The target is a bacterial DUF488 domain-containing protein.

Target sequence: MLYTASFYHPDHWVGTAYRISRAHPRGQRTNWETQPFLYPSRQLLTEYRDGDVDFAGLTERYREELRTNYNWEADFQDWLNSLKPDEDYTLLCFEPEGEPCHRRVAAAWLLETLPELKLGQMR

Starting minibinder sequence: QMSEEEREEEILYNLARIYYRRSKNDPEAKEIFYELARFVFEVDDDEEEDEEDFFEAIGAYLQ

Co-folded model of the target and the binder:
């Protein structure tokens, strides 16, 4: 099943955890994997930070970035094919539970792209 | 249930968010944010980022 969680609530991490942000908490456990193909681009992060796009604009652009990676990056396709419907995965980033975060956009995109993958819980 | 260390890490993260938001209008808060951010956050070693790029990337997550 697929989950999302904050770095700061490791009691909510289920199965294999993937960090999908370029930065992470200092001194955190290293029991996560990284998935750079799920990182928003540096340019998109800068635009969002500066207020040039809102979260709706980030969502639209980030989904375009994921589609581009899916279409053109063999390593990303290989990773997607390695995901098993009977295993659990958690996407990690900084934002508190309930706040806008790209991790929920990534999770929704994965569920659309991998129809055998089931939603656990988005936090 | 979170450990005491995990709760302390979340407190430091929330403090960094407070100083980040204040830093937009307060140079003293900006200096405190920079010091706090180096203590709270880290970027992967294989990325070639200078100090300014580091704080630019972090700011997207502290809105």
């Amino acid at each position: 099943m697929l989950y999302t969680a904050s770095f700061y609530h490791p009691d909510h991490w289920v199965g294999t955890a993937y960090r999908i942000s370029r930065a992470h908490p200092r001194g955190q456990r290293t029991n996560w994997e990284t998935q750079p193909f799920l990182y928003p681009s540096r340019q998109l992060l800068t635009e969002y930070r500066d207020g040039d796009v809102d979260f709706a604009g980030l969502t639209e652009r980030y989904r375009e970035e994921l589609r581009t990676n899916y279409n053109w990056e063999a390593d990303f396709q290989d990773w997607l094919n390695s995901l098993k419907p009977d295993e659990d995965y958690t996407l990690l980033c900084f934002e508190p539970e309930g706040e806008p975060c790209h991790r929920r956009v990534a999770a929704a995109w994965l569920l659309e792209t991998l129809p055998e993958l089931k939603l656990g819980q988005m936090r | 249930q979170m450990s005491e260390e995990e709760r302390e890490e979340e407190i430091l993260y929330n403090l960094a968010r407070i100083y980040y938001r204040r830093s937009k209008n307060d140079p003293e808060a900006k200096e405190i944010f920079y010091e706090l951010a180096r203590f709270v956050f880290e970027v992967d070693d294989d990325e070639e980022e200078d100090e300014e790029d580091f704080f630019e990337a972090i700011g997207a997550y502290l809105q």

Every structure and outcome described here is a computed prediction, and none is a laboratory measurement.

## Candidate 1: M2Q

M2Q changes a binder loop residue that rests against target H9. In predicted binding, the candidate outperforms its parent, the starting design, and becomes the new parent. Q2 keeps the H9 contact and adds a hydrogen bond to the backbone of target Y8, which probably explains the amide's advantage.

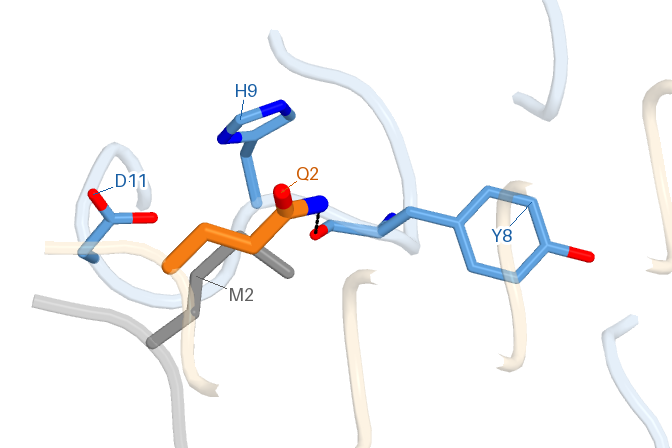
M2Q beside target Y8, H9 and D11, with the old side chain gray, the new one orange and target residues blue. Dashes in these pictures mark polar contacts in a single prediction; the text goes by what most predictions agree on, which may be fewer bonds.

## Candidate 2: Y13R

Y13R replaces a tyrosine in the binder's first helix that lies against target Y8, F94 and P96. Severe impairment of binding is predicted. The candidate cannot be placed reliably on the target, suggesting that flexible, charged arginine is a poor substitute for a ring on this largely nonpolar patch.

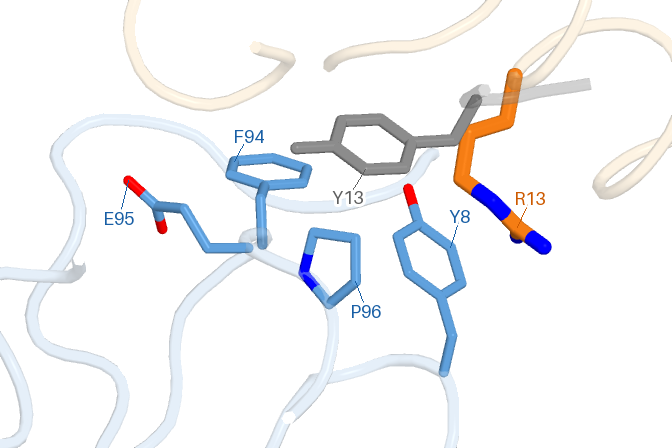
Y13R beside target Y8, F94, E95 and P96.

## Candidate 3: D44I

Binder loop residue D44 forms a salt bridge with target R19. Between D44I and the parent, the predicted advantage goes to the parent. The binder adopts a different pose, with I44 against target R26, plausibly because a hydrocarbon side chain cannot pair with R19's charge.

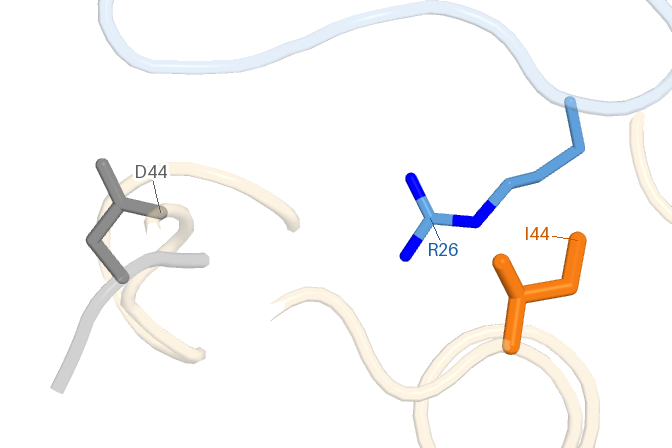
D44I beside target R26, with the old binder superimposed on the new pose.

## Candidate 4: R38N

R38, in the binder's second helix, hydrogen-bonds through its backbone to target R26. Carrying R38N, the binder is expected to attach about as firmly as the parent, which is retained. N38 makes the same bond, consistent with a contact that needs no particular side chain.

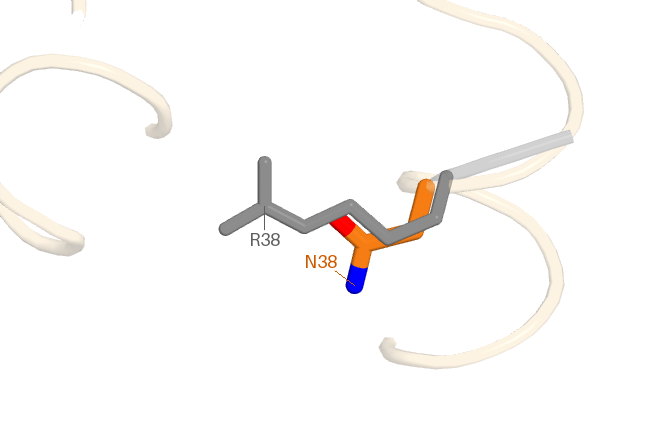
R38N, with no target residue near enough to be drawn.

## Candidate 5: E42S

Binder strand residue E42 pairs backbone to backbone with target H24 and leans on H24 and R26. After E42S, the modelled hold is about as tight as the parent's, and the mutation is dropped. Serine loses the packing but preserves the backbone bond, apparently the more important feature. Elsewhere, binder E9 gains a salt bridge to target R29, while binder E47 loses its bridge to target R42.

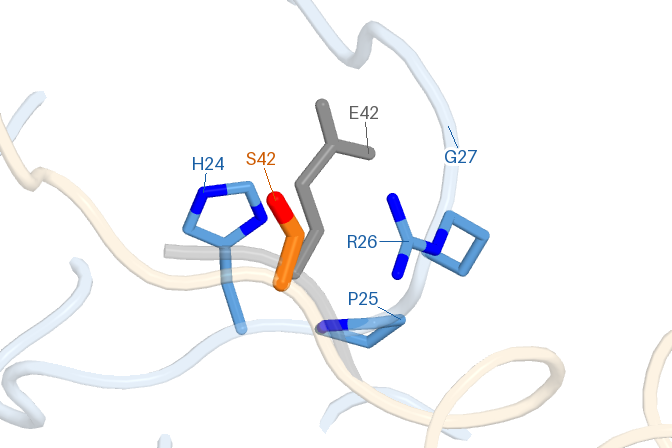
E42S beside target H24, P25, R26 and G27.

## Candidate 6: V40N

V40N alters a residue in the binder's second helix whose backbone bonds to that of target R26. The candidate surpasses the parent in predicted binding and replaces it. The local bond is unchanged, but binder Y20 now meets target R49, binder E42 forms a salt bridge with target R26, and binder D44 pairs with the backbone of target R22. The benefit may therefore be indirect, through better seating of the adjoining strand and loop.

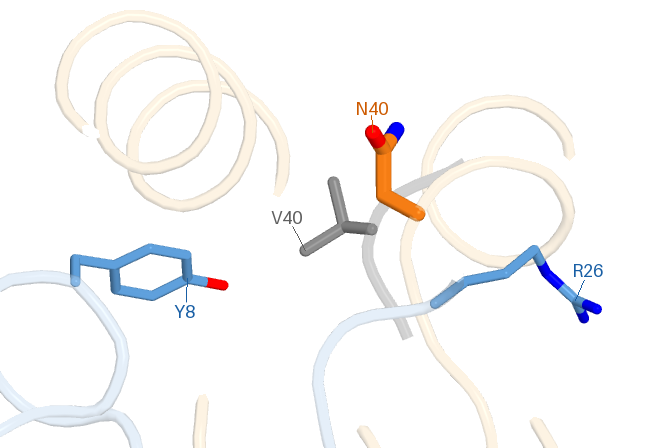
V40N beside target Y8 and R26.

## Candidate 7: F41V

F41V shrinks a binder strand residue that touches target F94 and bonds through its backbone to target R26. The computed result is impaired binding. V41 keeps these contacts, but the pose shifts: binder E9 and Y13 find new partners, while binder Q2 and E6 release target Y8, H9 and P10. The larger ring may help set the binder's orientation.

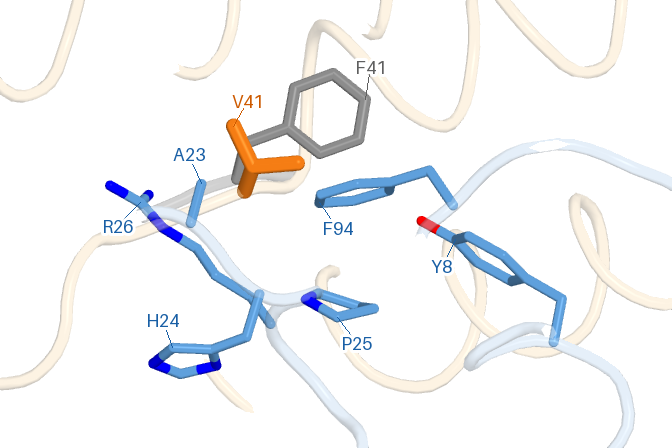
F41V beside target Y8, A23, H24, P25, R26 and F94.

## Candidate 8: E42M

Binder E42 now combines its backbone bond and packing at target H24 with packing and a salt bridge at target R26. E42M against the parent is a predicted tie, so glutamate stays. Methionine preserves the backbone bond and packing, suggesting that the charge is dispensable. Binder E56 also loses its salt bridge to target R49.

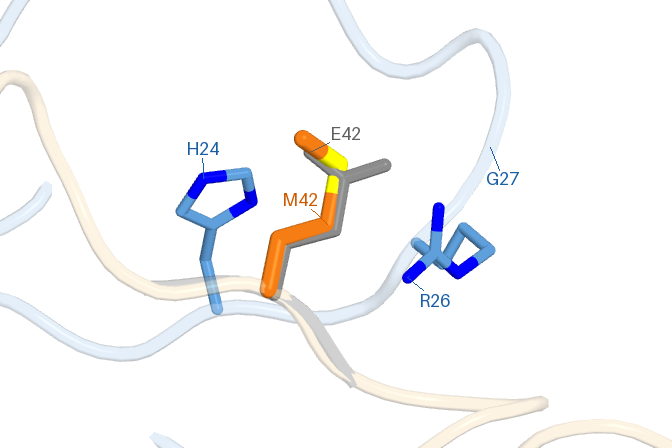
E42M beside target H24, R26 and G27.

## Candidate 9: D44F

In the current parent, binder D44 bridges to target R19, pairs with the backbone of target R22, and both touches and hydrogen-bonds to target Y39. Carrying D44F, the binder is predicted to attach far less firmly. The ring lies against target R19, H24 and R29, but this packing apparently cannot replace the lost polar bonds.

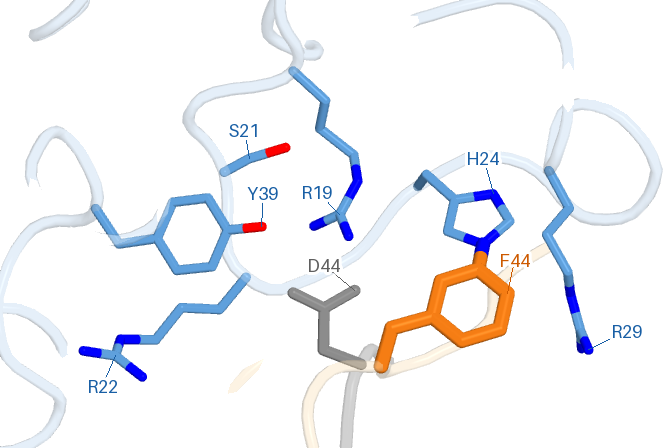
D44F beside target R19, S21, R22, H24, R29 and Y39.

## Candidate 10: Q2M

Binder Q2 touches target H9 and bonds to the backbone of target Y8. After Q2M restores the starting residue, the modelled hold is looser than the parent's. Methionine still meets H9 but loses the Y8 bond, and a new hydrogen bond from binder E10 to H9 does not seem to compensate. This again points to the value of glutamine's amide.

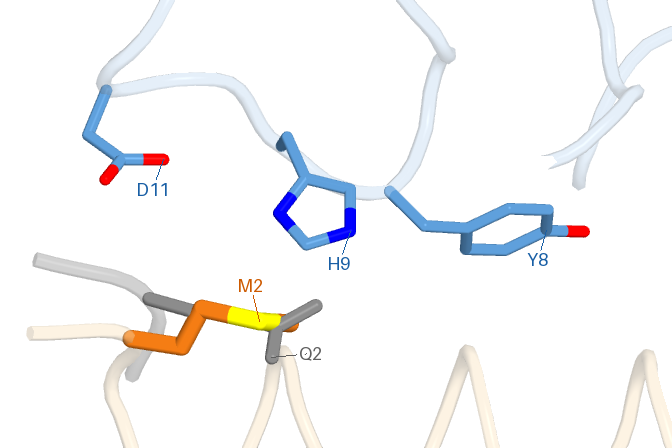
Q2M beside target Y8, H9 and D11.

## Candidate 11: F39E

F39E puts a charge in the binder's second helix, where F39 only grazes target R26. Predicted binding parallels that of the parent, which stays. E39 is equally peripheral, probably explaining the tolerance. Binder V43 and D44 gain packing against target R22, while binder Y61 and Q63 give up some contact.

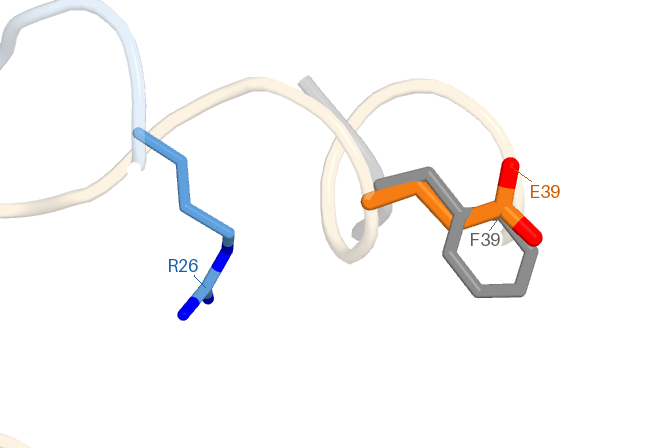
F39E beside target R26.

## Candidate 12: Y61R

Y61R changes a tyrosine in the binder's third helix that nestles among target S21, A23, L45, C93 and F94 and bonds to the backbone of target R22. A large loss of predicted binding follows. Arginine abandons these partners for packing and a salt bridge with target E95, which seems a poor exchange for filling a mostly nonpolar site.

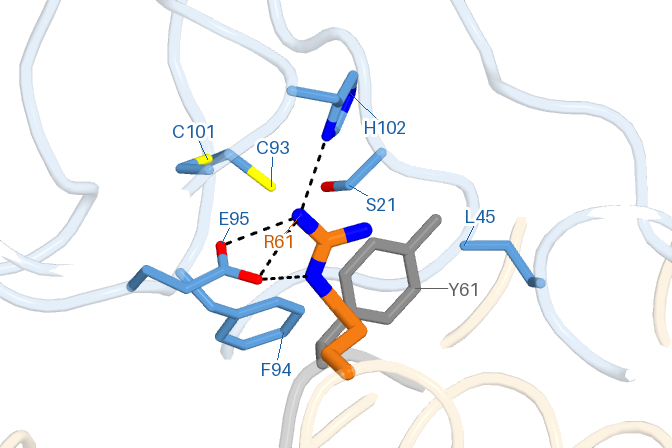
Y61R beside target S21, L45, C93, F94 and E95.

## Candidate 13: D44Q

D44Q substitutes a longer, neutral amide for the binder aspartate that engages target R19, R22 and Y39. The computed comparison strongly favors the parent. Q44 keeps the R22 backbone pairing but loses Y39 and offers R19 only a hydrogen bond. The pose shifts, detaching binder Q2 and E6 from the target, so polarity alone appears insufficient here.

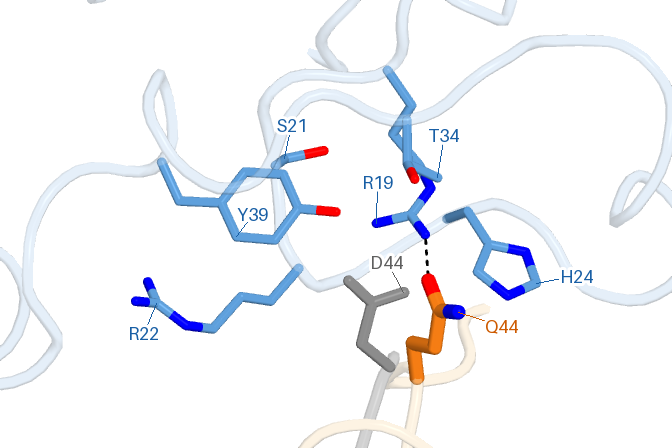
D44Q beside target R19, S21, R22, H24, T34 and Y39.

## Candidate 14: D44K

D44K reverses the charge of the same binder residue, the salt-bridge partner of target R19. With lysine there, the binder is expected to attach much less firmly. K44 scarcely reaches target R19 and R22, the pose moves, and binder Q2, Y20 and E42 lose contacts. Repulsion from the arginines probably compounds the loss of aspartate's bonds.

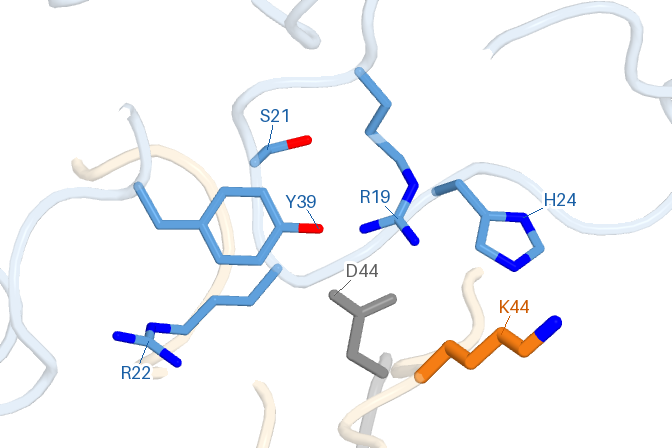
D44K beside target R19, S21, R22, H24 and Y39.

## Candidate 15: A57E

A57, in the binder's third helix, has no consistent contact with the target. After A57E, the predicted hold is tighter, and this candidate becomes the parent. E57 lies along target R22 and forms a salt bridge with it, and binder V43 also meets R22. The new charge pair seems to outweigh the loss of binder D44's packing on target Y39 and binder Y61's bond to the R22 backbone.

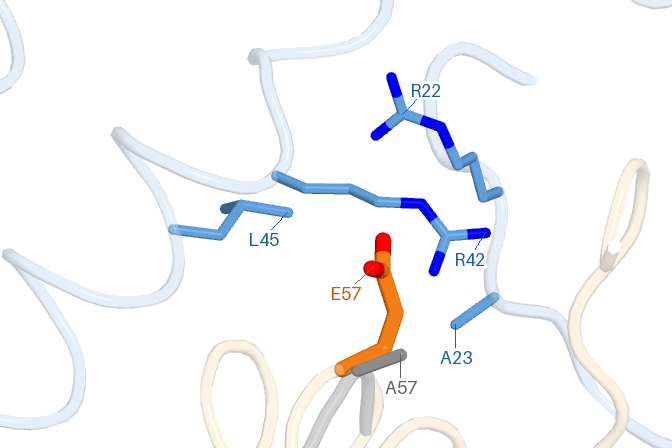
A57E beside target R22, A23, R42 and L45.

## Candidate 16: E10N

E10N shortens and neutralizes a residue in the binder's first helix that rests on target Y8. The candidate falls far below the parent in predicted binding. N10 still touches Y8, and binder Q63 loses its hydrogen bond to the backbone of target R49. These modest changes do not explain so large a loss.

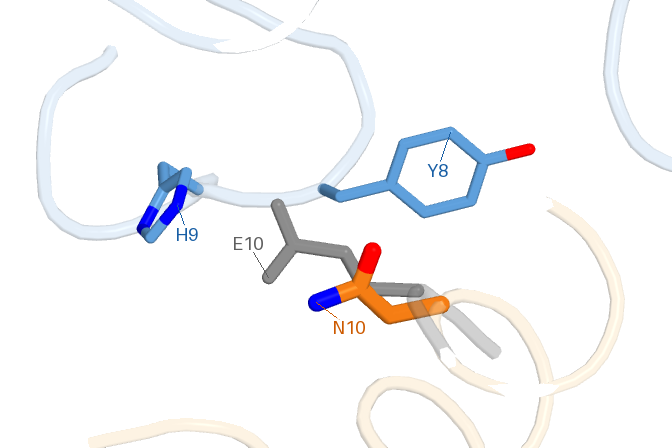
E10N beside target Y8 and H9.

## Candidate 17: E56D

E56D shortens an acid in the binder's third helix that holds target R49 through packing, a salt bridge and a backbone hydrogen bond. No net effect on binding is predicted, and the parent is kept. D56 loses the backbone bond but retains the packing and charge pairing, which appear sufficient.

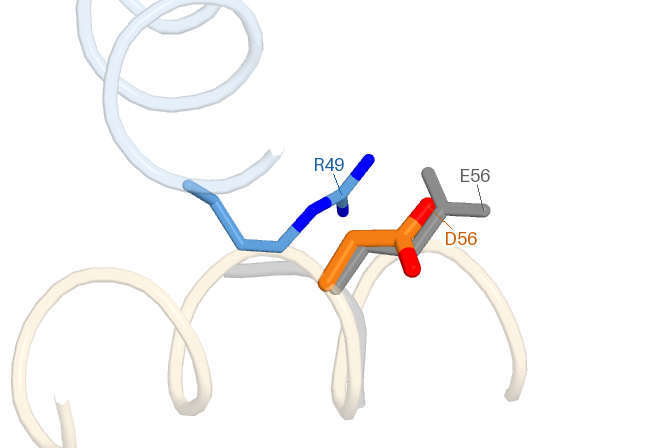
E56D beside target R49.

## Candidate 18: E10T

E10T places a short, branched side chain where binder E10 meets target Y8. The predicted advantage lies with the parent by a wide margin. T10 hardly reaches Y8, and binder Q63 again loses its bond to the backbone of target R49. Glutamate's length or charge may matter, but lost Y8 packing cannot be the whole reason, since asparagine keeps it and also fares poorly.

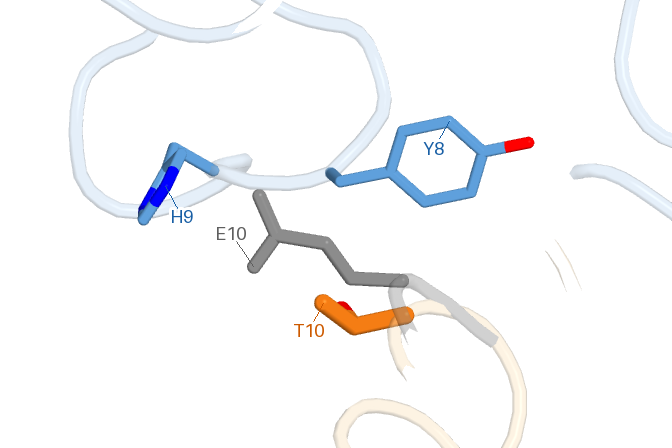
E10T beside target Y8 and H9.

## The final design and what the target wants

The best design is candidate 15, which carries M2Q, V40N and A57E. Its predicted binding is far better than the starting design's, and its interface is modelled with confidence.

Final sequence: QQSEEEREEEILYNLARIYYRRSKNDPEAKEIFYELARFNFEVDDDEEEDEEDFFEEIGAYLQ

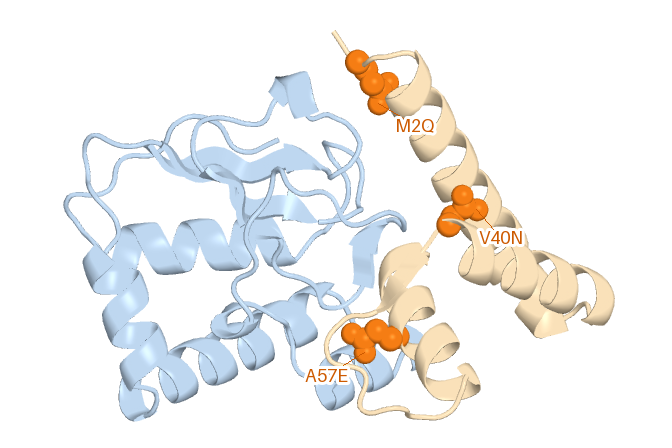
The final complex, with the target pale blue, the binder pale orange and side chains that differ from the start as orange spheres.

The predictions favor aromatic side chains at binder positions 13, 41 and 61, gathered around target F94. They also favor acids facing the target's arginines: aspartate at binder position 44 for R19, and glutamate at 57 for R22. Elsewhere on the binder, glutamine at 2 reaches the backbone of target Y8, asparagine at 40 seems to help indirectly, and glutamate at 10 is strongly preferred for reasons the contacts leave unclear.

Binder positions 38 and 42 tolerate the substitutions tried, which preserve their backbone bonds to target R26 and H24. Peripheral position 39 accepts glutamate, and 56 accepts either acid. The changes to avoid in the binder, according to the predictions, are arginine at 13 or 61, valine at 41, short neutral residues at 10, and hydrophobic, amide or positively charged replacements for D44.